# Fitting a helical minibinder to an AbiEi antitoxin domain protein

How can a small protein cover exposed hydrophobic side chains while accommodating the polar groups around them? That was the problem posed by a site on the AbiEi antitoxin C-terminal domain-containing protein from Bifidobacterium, where leucines, prolines, a methionine and a cysteine lay among serines, aspartates and a histidine. All structures and outcomes here were computed by a structure prediction model, without experimental confirmation.

Target sequence: MDTSPPLLGSADLPGPMCLNLLASSGALCKLDSANAYSSHDSDTLYGRACIIATLLPSRSVACARTAAWVWLGGAFPDSIDIIAKAHYRTLRYGRKINVFNRFAPSEHTIKVGPITVTTPVRTACDLALNCAPETESKVSEIICMLMQEFHFRSNDCMQIMEDAKHIRNAPQARNYILAIDGGGYEHGNRKDCEDRKNRRDAEYVRGA

Starting binder, 65 residues: MTIEELKKKLKEAIKNDDESAFELFVEAAKKALKEGKYPEFAEVGKLFPPLEEMQARKEEKEAKQ

This is the structural model for those sequences.
Amino acid sequence: MDTSPPLLGSADLPGPMCLNLLASSGALCKLDSANAYSSHDSDTLYGRACIIATLLPSRSVACARTAAWVWLGGAFPDSIDIIAKAHYRTLRYGRKINVFNRFAPSEHTIKVGPITVTTPVRTACDLALNCAPETESKVSEIICMLMQEFHFRSNDCMQIMEDAKHIRNAPQARNYILAIDGGGYEHGNRKDCEDRKNRRDAEYVRGA
Amino acid sequence: MTIEELKKKLKEAIKNDDESAFELFVEAAKKALKEGKYPEFAEVGKLFPPLEEMQARKEEKEAKQ
């Protein structure tokens, strides 16, 4: 079945000006000067997974900012973050491939359409482990959105962070994740927040 | 406007080197993409000549001026 969301390029359109006009209108989202994906295709989890599949090396696991985009959408990432054992030097649509040689057990990954991606909880952990000082506010916003959308908190990350304690930035990343829940402190104790989440989860079936 | 009506208007505008051809295509493409109708729309884009031919037409026009 020929149903994969296509990347659109100048070969599919009457020139690069058309691509730029469609992108400025919001109908397309550009990956580079010559390639784009449709905004319609990126509105769903499956569509975003299919888009990432076109950029992802075979047998790799999407992680960190790439996985975050699969889960949340939004601005397309500037690099392709993967868990794999191989190294990749060729750019894909102007993006380098960041390879993380980390252990990713089956409970930290899930298949979404054609790709394997880290779970939302593991994605938050990898984002924190990879975080540079200059991106801390942007990364914390992404982690907060993951927590809200997929109904977890910093404490749910702690077993993963304990298992990662040998990684260079692990102590800082752990504290960074815990500080993000500082905003949730205003909602009272964790039990009150869990009660409201549990009622919404019972009525809500948007897990995909 | 139907796809057949669009194709007819585009063929005439392209034949006449009318700037409106490009604008007409962009507006139709915006609508098709928002509706998830890319495969149906891809054939409409093929009505335009290749970029090299379009560049040659432009250069020929400039040489006559």

At the start, binder helix 2 supplied most of the interface. Its Phe22 lay against target Met17, Cys18 and Leu21, and its Phe25 against target Leu13, Pro14 and Cys18. Further along, binder Val26, Ala29, Lys30 and Leu33 covered a stretch from target Leu21 to Leu28. From helix 3, Tyr38 reached target Leu8 and Phe48 reached target Pro14. Each round altered the best design so far and was judged against it.

## Helix 2, the loop and the start of helix 3

Round 1 combined G36A/Y38W, and the ranking was essentially unchanged. In the binder's loop, Gly36 had grazed target His40, whereas alanine found no lasting partner. In helix 3, the larger Trp38 kept tyrosine's contact with target Leu8 and added Leu13, but binder Leu33 lost target Ala27. The extra reach brought no net gain, and neither substitution was kept.

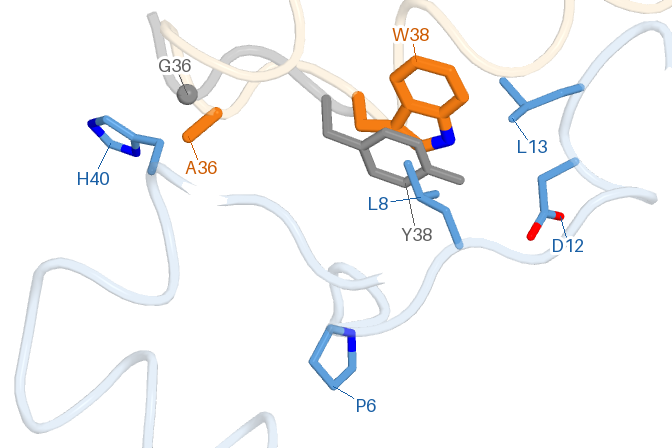
G36A/Y38W near target Leu8, Leu13 and His40, with old side chains in gray, new ones in orange and target residues in blue. Dashes in these pictures mark polar contacts in a single prediction; the text goes by what most predictions agree on, which may be fewer bonds.

In round 2, F25Y/V26I in helix 2 ranked better. Binder Tyr25 stayed against target Pro14 and Cys18 but gave up Leu13. Valine at position 26 had met only target Leu21, while isoleucine, one carbon larger, also reached Cys18 and Leu22. Fuller coverage of this nonpolar patch may explain the gain, though neither substitution was tested alone. Both were carried forward.

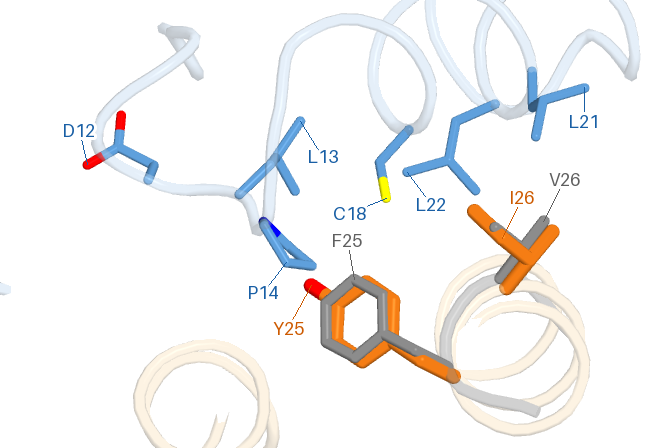
F25Y/V26I beside target Leu13, Pro14, Cys18, Leu21 and Leu22.

P39T, early in helix 3, made little difference in round 3. Proline had rested on target Ser4, whereas threonine hydrogen-bonded to target Asp2 through both backbone and side chain. Binder Tyr38 gained hydrogen bonds to target Asp2 and Ser38 but left Leu8, and binder Phe22 left target Pro14. Surface hydrogen bonds compete with water, so these may only have offset the lost packing. Proline stayed.

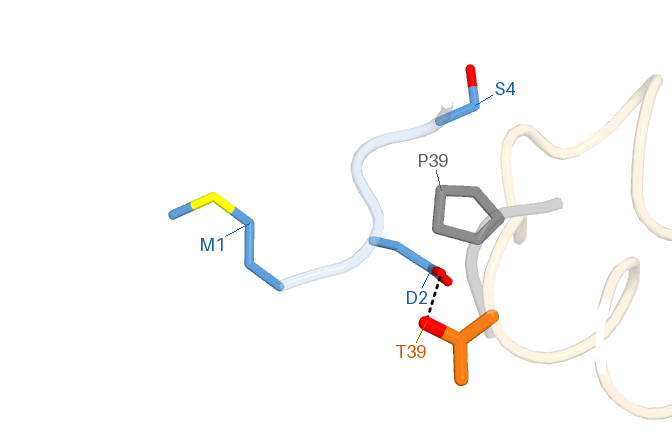
P39T with target Met1, Asp2 and Ser4.

Round 4 tried G45A, further along helix 3, and ranked about level with the best design so far. Glycine had brushed target Pro14, and alanine brushed both Asp12 and Pro14. The binder shifted, bringing its Lys34 onto target Ala27 and moving its Tyr38 from target Leu8 to Ser4 and Ser38. The methyl group seemed merely to redistribute contacts, and it was not retained.

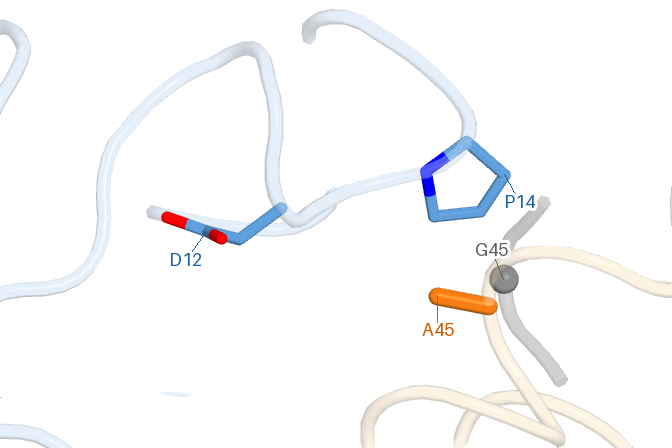
G45A near target Asp12 and Pro14.

With Y25L/P39A, round 5 ranked far worse. Binder Tyr25 had covered target Pro14 and Cys18, and binder Pro39 had met target Ser4. The variant could not be placed reliably on the target, so it offered no new contacts to interpret. Losing the broad aromatic face or proline's backbone restraint could have been responsible. The pair was discarded.

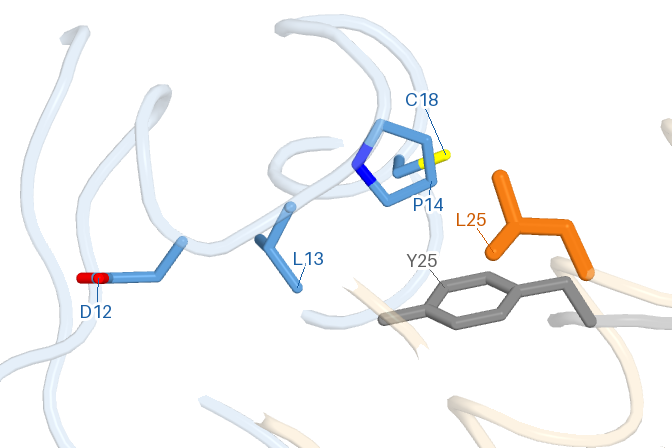
Y25L overlaid on the earlier design's pose, near target Leu13, Pro14 and Cys18.

## Helix 3 and the target surface from Asp12 to Leu21

Round 6 introduced K7M/A42R, a pair that was expected to help. Position 7, in binder helix 1, made no persistent target contact before or after. Ala42 in helix 3 had made none either, but the long, positively charged arginine formed a salt bridge with target Asp12.

The binder also settled differently. Its Tyr25 moved from target Pro14 to Leu22, its Ile26 reached target Ser25, and its Lys30 hydrogen-bonded to that serine's backbone, while its Phe22 left target Pro14 and Cys18. The charge pair was a plausible source of the gain, although a contribution from Met7 could not be excluded. Both substitutions joined the best design so far.

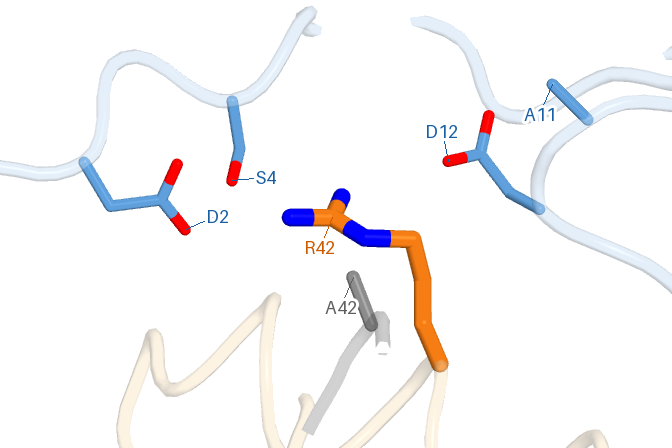
A42R with target Asp2, Ser4, Ala11 and Asp12.

F48Y, in helix 3, ranked far worse in round 7. By then binder Phe48 lay against target Pro14, Met17, Cys18 and Leu21, whereas tyrosine only skimmed Pro14. The helix 2 contacts gained in round 6 also disappeared. Since the sole difference was a hydroxyl, this nonpolar patch probably lacked the room or the hydrogen-bond partner to accommodate one. Phenylalanine was retained.

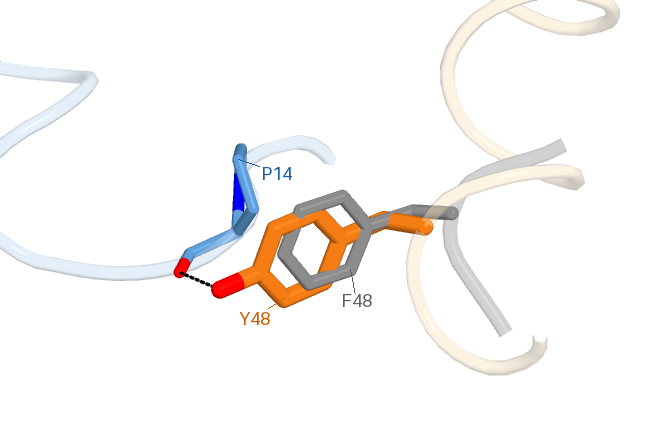
F48Y beside target Pro14, with the old binder superimposed on the new pose.

Round 8 changed helix 3 through F41I/F48R and was expected to hurt greatly. Binder Phe41 had spanned target Leu8, Asp12, Leu13 and Leu22, while Phe48 covered the patch around target Met17. No dependable binding arrangement emerged without them. Putting a charge on a hydrophobic surface was a likely cost, as was trading a ring for a smaller branched side chain, but the effects could not be separated. Neither was kept.

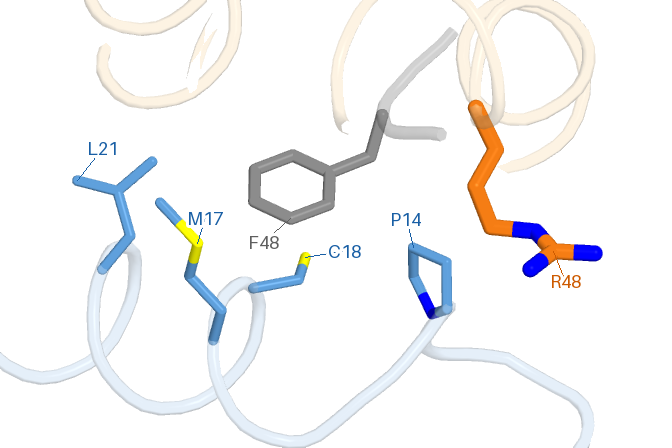
F48R placed on the earlier design's pose, among target Pro14, Met17, Cys18 and Leu21.

## Helix 2 and its neighbours in helix 3

In round 9, K34R at the end of helix 2 ranked much worse. Lysine had lain against target His40 and hydrogen-bonded to it through the binder backbone. Arginine kept that bond but lost the packing, and it bonded to the backbone of target Ser25. Binder Lys30 lost its own bond there, and the other helix 2 contacts from round 6 vanished. Arginine may have competed with Lys30, and preserving the charge was evidently insufficient. Lys34 stayed.

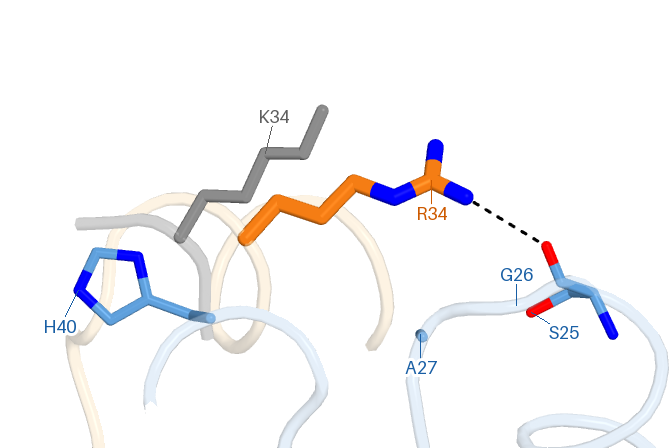
K34R with target Ser25, Gly26, Ala27 and His40.

A29D/F48M followed in round 10 and ranked far below the best design so far. Binder Ala29 had sat against target Leu22, and binder Phe48 against the patch around target Met17, but the variant's placement was too uncertain to describe. Aspartate would be costly to bury beside a leucine, and flexible methionine lacks phenylalanine's flat face. Either might have caused the drop, and both were set aside.

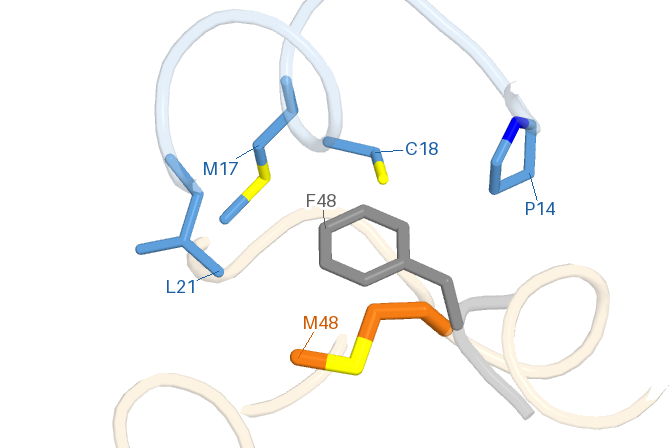
F48M mapped onto the earlier design's pose, beside target Pro14, Met17, Cys18 and Leu21.

Round 11 paired K30L/R42W, which was expected to hurt severely. Binder Lys30 had contacted target Ser25 and Ala27 and bonded to the serine's backbone, while binder Arg42 had paired with target Asp12. The prediction gave no trustworthy complex for the variant. Leucine's side chain cannot donate a hydrogen bond and tryptophan cannot form a salt bridge, so lost polar anchoring was a reasonable explanation. Both basic residues remained.

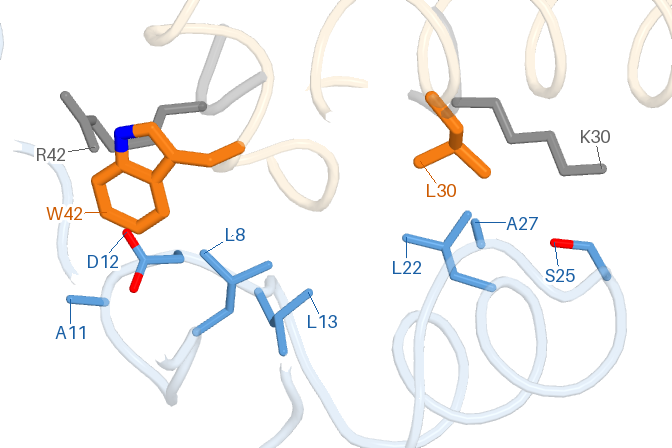
K30L/R42W overlaid on the earlier design's pose, near target Asp12, Ser25 and Ala27.

The helix 2 substitutions E23D/K34E ranked far worse in round 12 and were dropped. Binder position 23 had no regular target partner in either form. Glu34 kept the backbone hydrogen bond to target His40 but no longer lay against it, and the helix 2 contacts from round 6 were lost again. Oppositely charged arginine had produced the same losses, suggesting that lysine's particular fit mattered, although Asp23 may also have contributed.

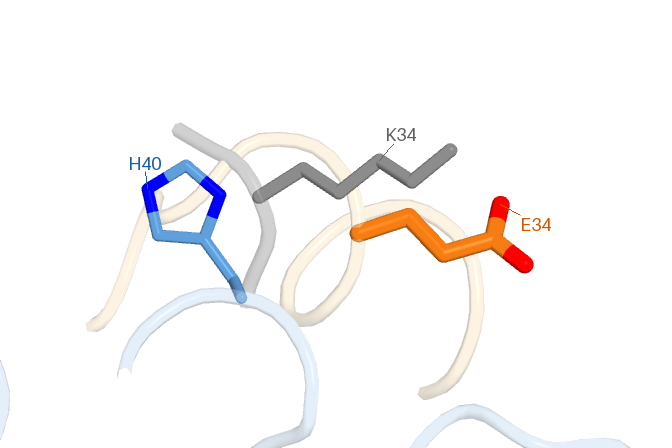
K34E beside target His40.

## The hydrophobic faces of helices 2 and 3

For round 13, A29F/F41L gave a much worse ranking. Where binder Ala29 had touched only target Leu22, phenylalanine also reached Leu8 and Leu13, taking over much of the surface that binder Phe41 had covered. Leu41 made just glancing contact with target Leu8 and Asp12. Meanwhile, helix 2 lost packing against target Ser25 and Leu28 and its hydrogen bond to His40. Supplying the ring from helix 2 may have wedged that helix's end away. The exchange was not adopted.

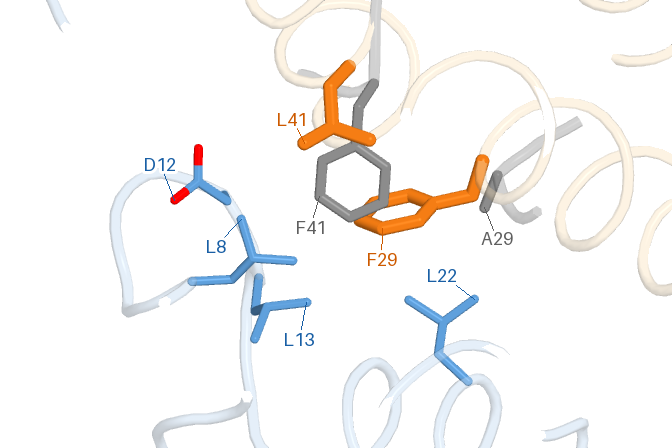
A29F/F41L among target Leu8, Asp12, Leu13 and Leu22.

Round 14 made the single substitution F22I in helix 2, and it ranked better. Binder Phe22, well engaged in the starting design, by now only grazed target Leu21, and isoleucine did the same. The gain belonged to this substitution, but the contacts did not explain it. Ile22 became part of the best design so far.

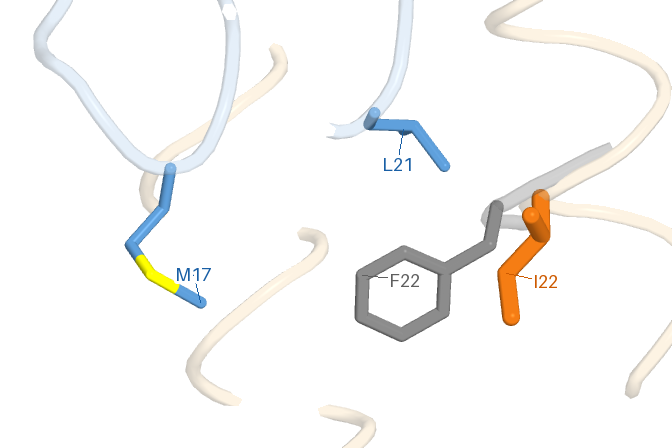
F22I near target Met17 and Leu21.

## The loop and the target-facing side of helix 3

G36P/R42K, in round 15, was expected to hurt substantially. Binder Gly36 had lightly touched target Ser4, and binder Arg42 had both lain against target Asp12 and formed a salt bridge with it. The variant found no convincing position on the target. Proline may have strained the loop, or lysine may have lacked arginine's reach and hydrogen-bonding geometry. Neither was carried forward.

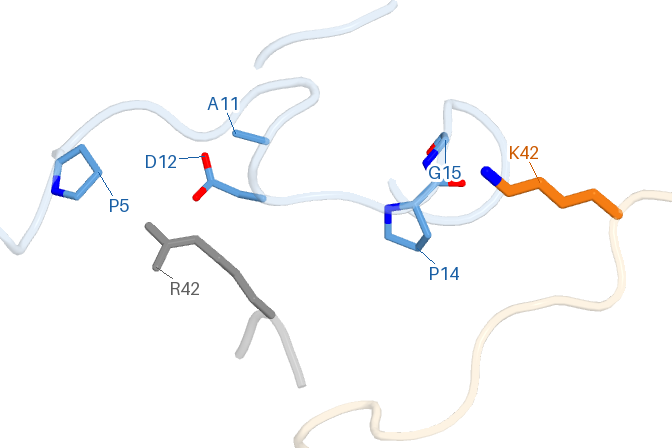
R42K superimposed on the earlier design's pose, near target Ala11, Asp12 and Pro14.

Round 16 tested I22Y/F41W and ranked far worse. Binder Ile22 had only skimmed target Leu21, whereas binder Phe41 had nestled among target Leu8, Asp12, Leu13 and Leu22. No reliable contacts could be assigned afterwards. Tryptophan might have overfilled that space, but the pair also removed the isoleucine favored in round 14, leaving the cause unresolved. Both substitutions were rejected.

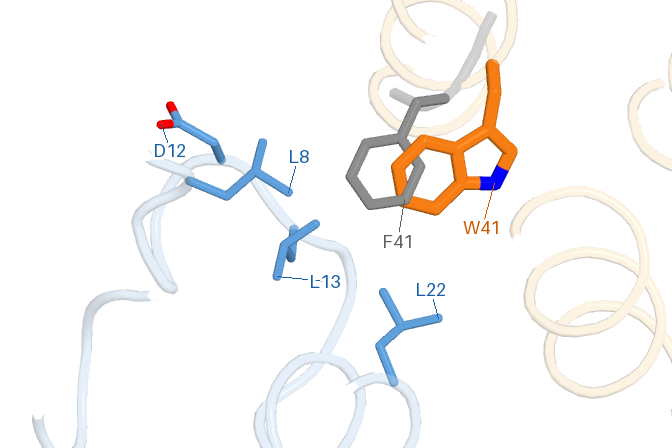
F41W with target Leu8, Asp12, Leu13 and Leu22.

In round 17, F48Y was applied to the design carrying Ile22, and it ranked much worse. Binder Phe48 had covered target Pro14, Met17 and Cys18, and with tyrosine the binder could no longer be positioned with confidence. This agreed with round 7 and supported the inference that the patch tolerated a hydroxyl poorly. Phe48 stayed.

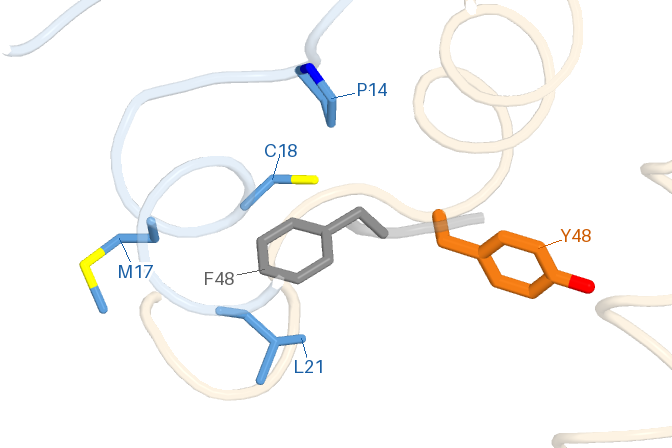
F48Y laid over the earlier design's pose, beside target Pro14, Met17, Cys18 and Leu21.

## The interface as a whole

The best design overall came from round 14 and carried K7M/F22I/F25Y/V26I/A42R. It ranked far better than the start, and its interface was predicted with confidence.

Final sequence: MTIEELMKKLKEAIKNDDESAIELYIEAAKKALKEGKYPEFREVGKLFPPLEEMQARKEEKEAKQ

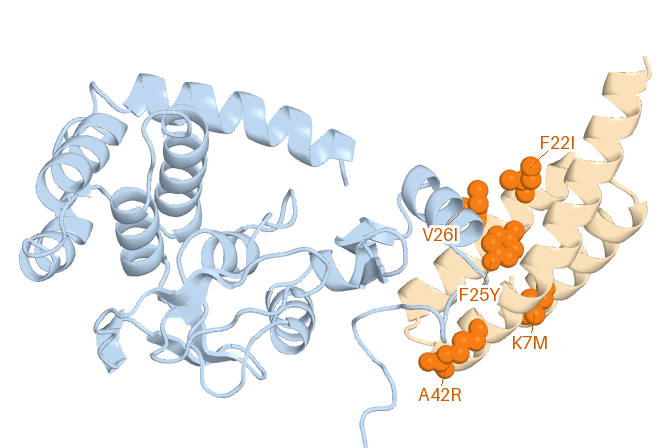
The final complex, with the target in pale blue, the binder in pale orange and side chains that differ from the start as orange spheres.

The predictions favored a closely fitted hydrophobic centre. On binder helix 2, aromatic Tyr25, branched Ile26 and small Ala29 together covered target Cys18, Leu21 and Leu22, while Leu33 met target Leu28. On helix 3, phenylalanine suited position 41, among target Leu8, Leu13 and Leu22, and position 48, against target Pro14, Met17 and Cys18. Isoleucine was preferred to phenylalanine at binder position 22, despite scant contact.

Around that centre, the predictions favored specific polar partners: binder Arg42 for target Asp12, binder Lys30 for the backbone of target Ser25, and binder Lys34 against target His40. Binder Tyr38 met target Ser4 and Leu8 and hydrogen-bonded to Asp41, though variants with new contacts from binder positions 38, 39 or 45 had brought no gain.

The clearest things to avoid were tyrosine at binder position 48 and arginine at 34, each expected to hurt greatly on its own. Paired substitutions argued less directly against charge or extra bulk in the hydrophobic centre, removal of its aromatic rings, proline in the loop, and replacement of the basic residues at its rim.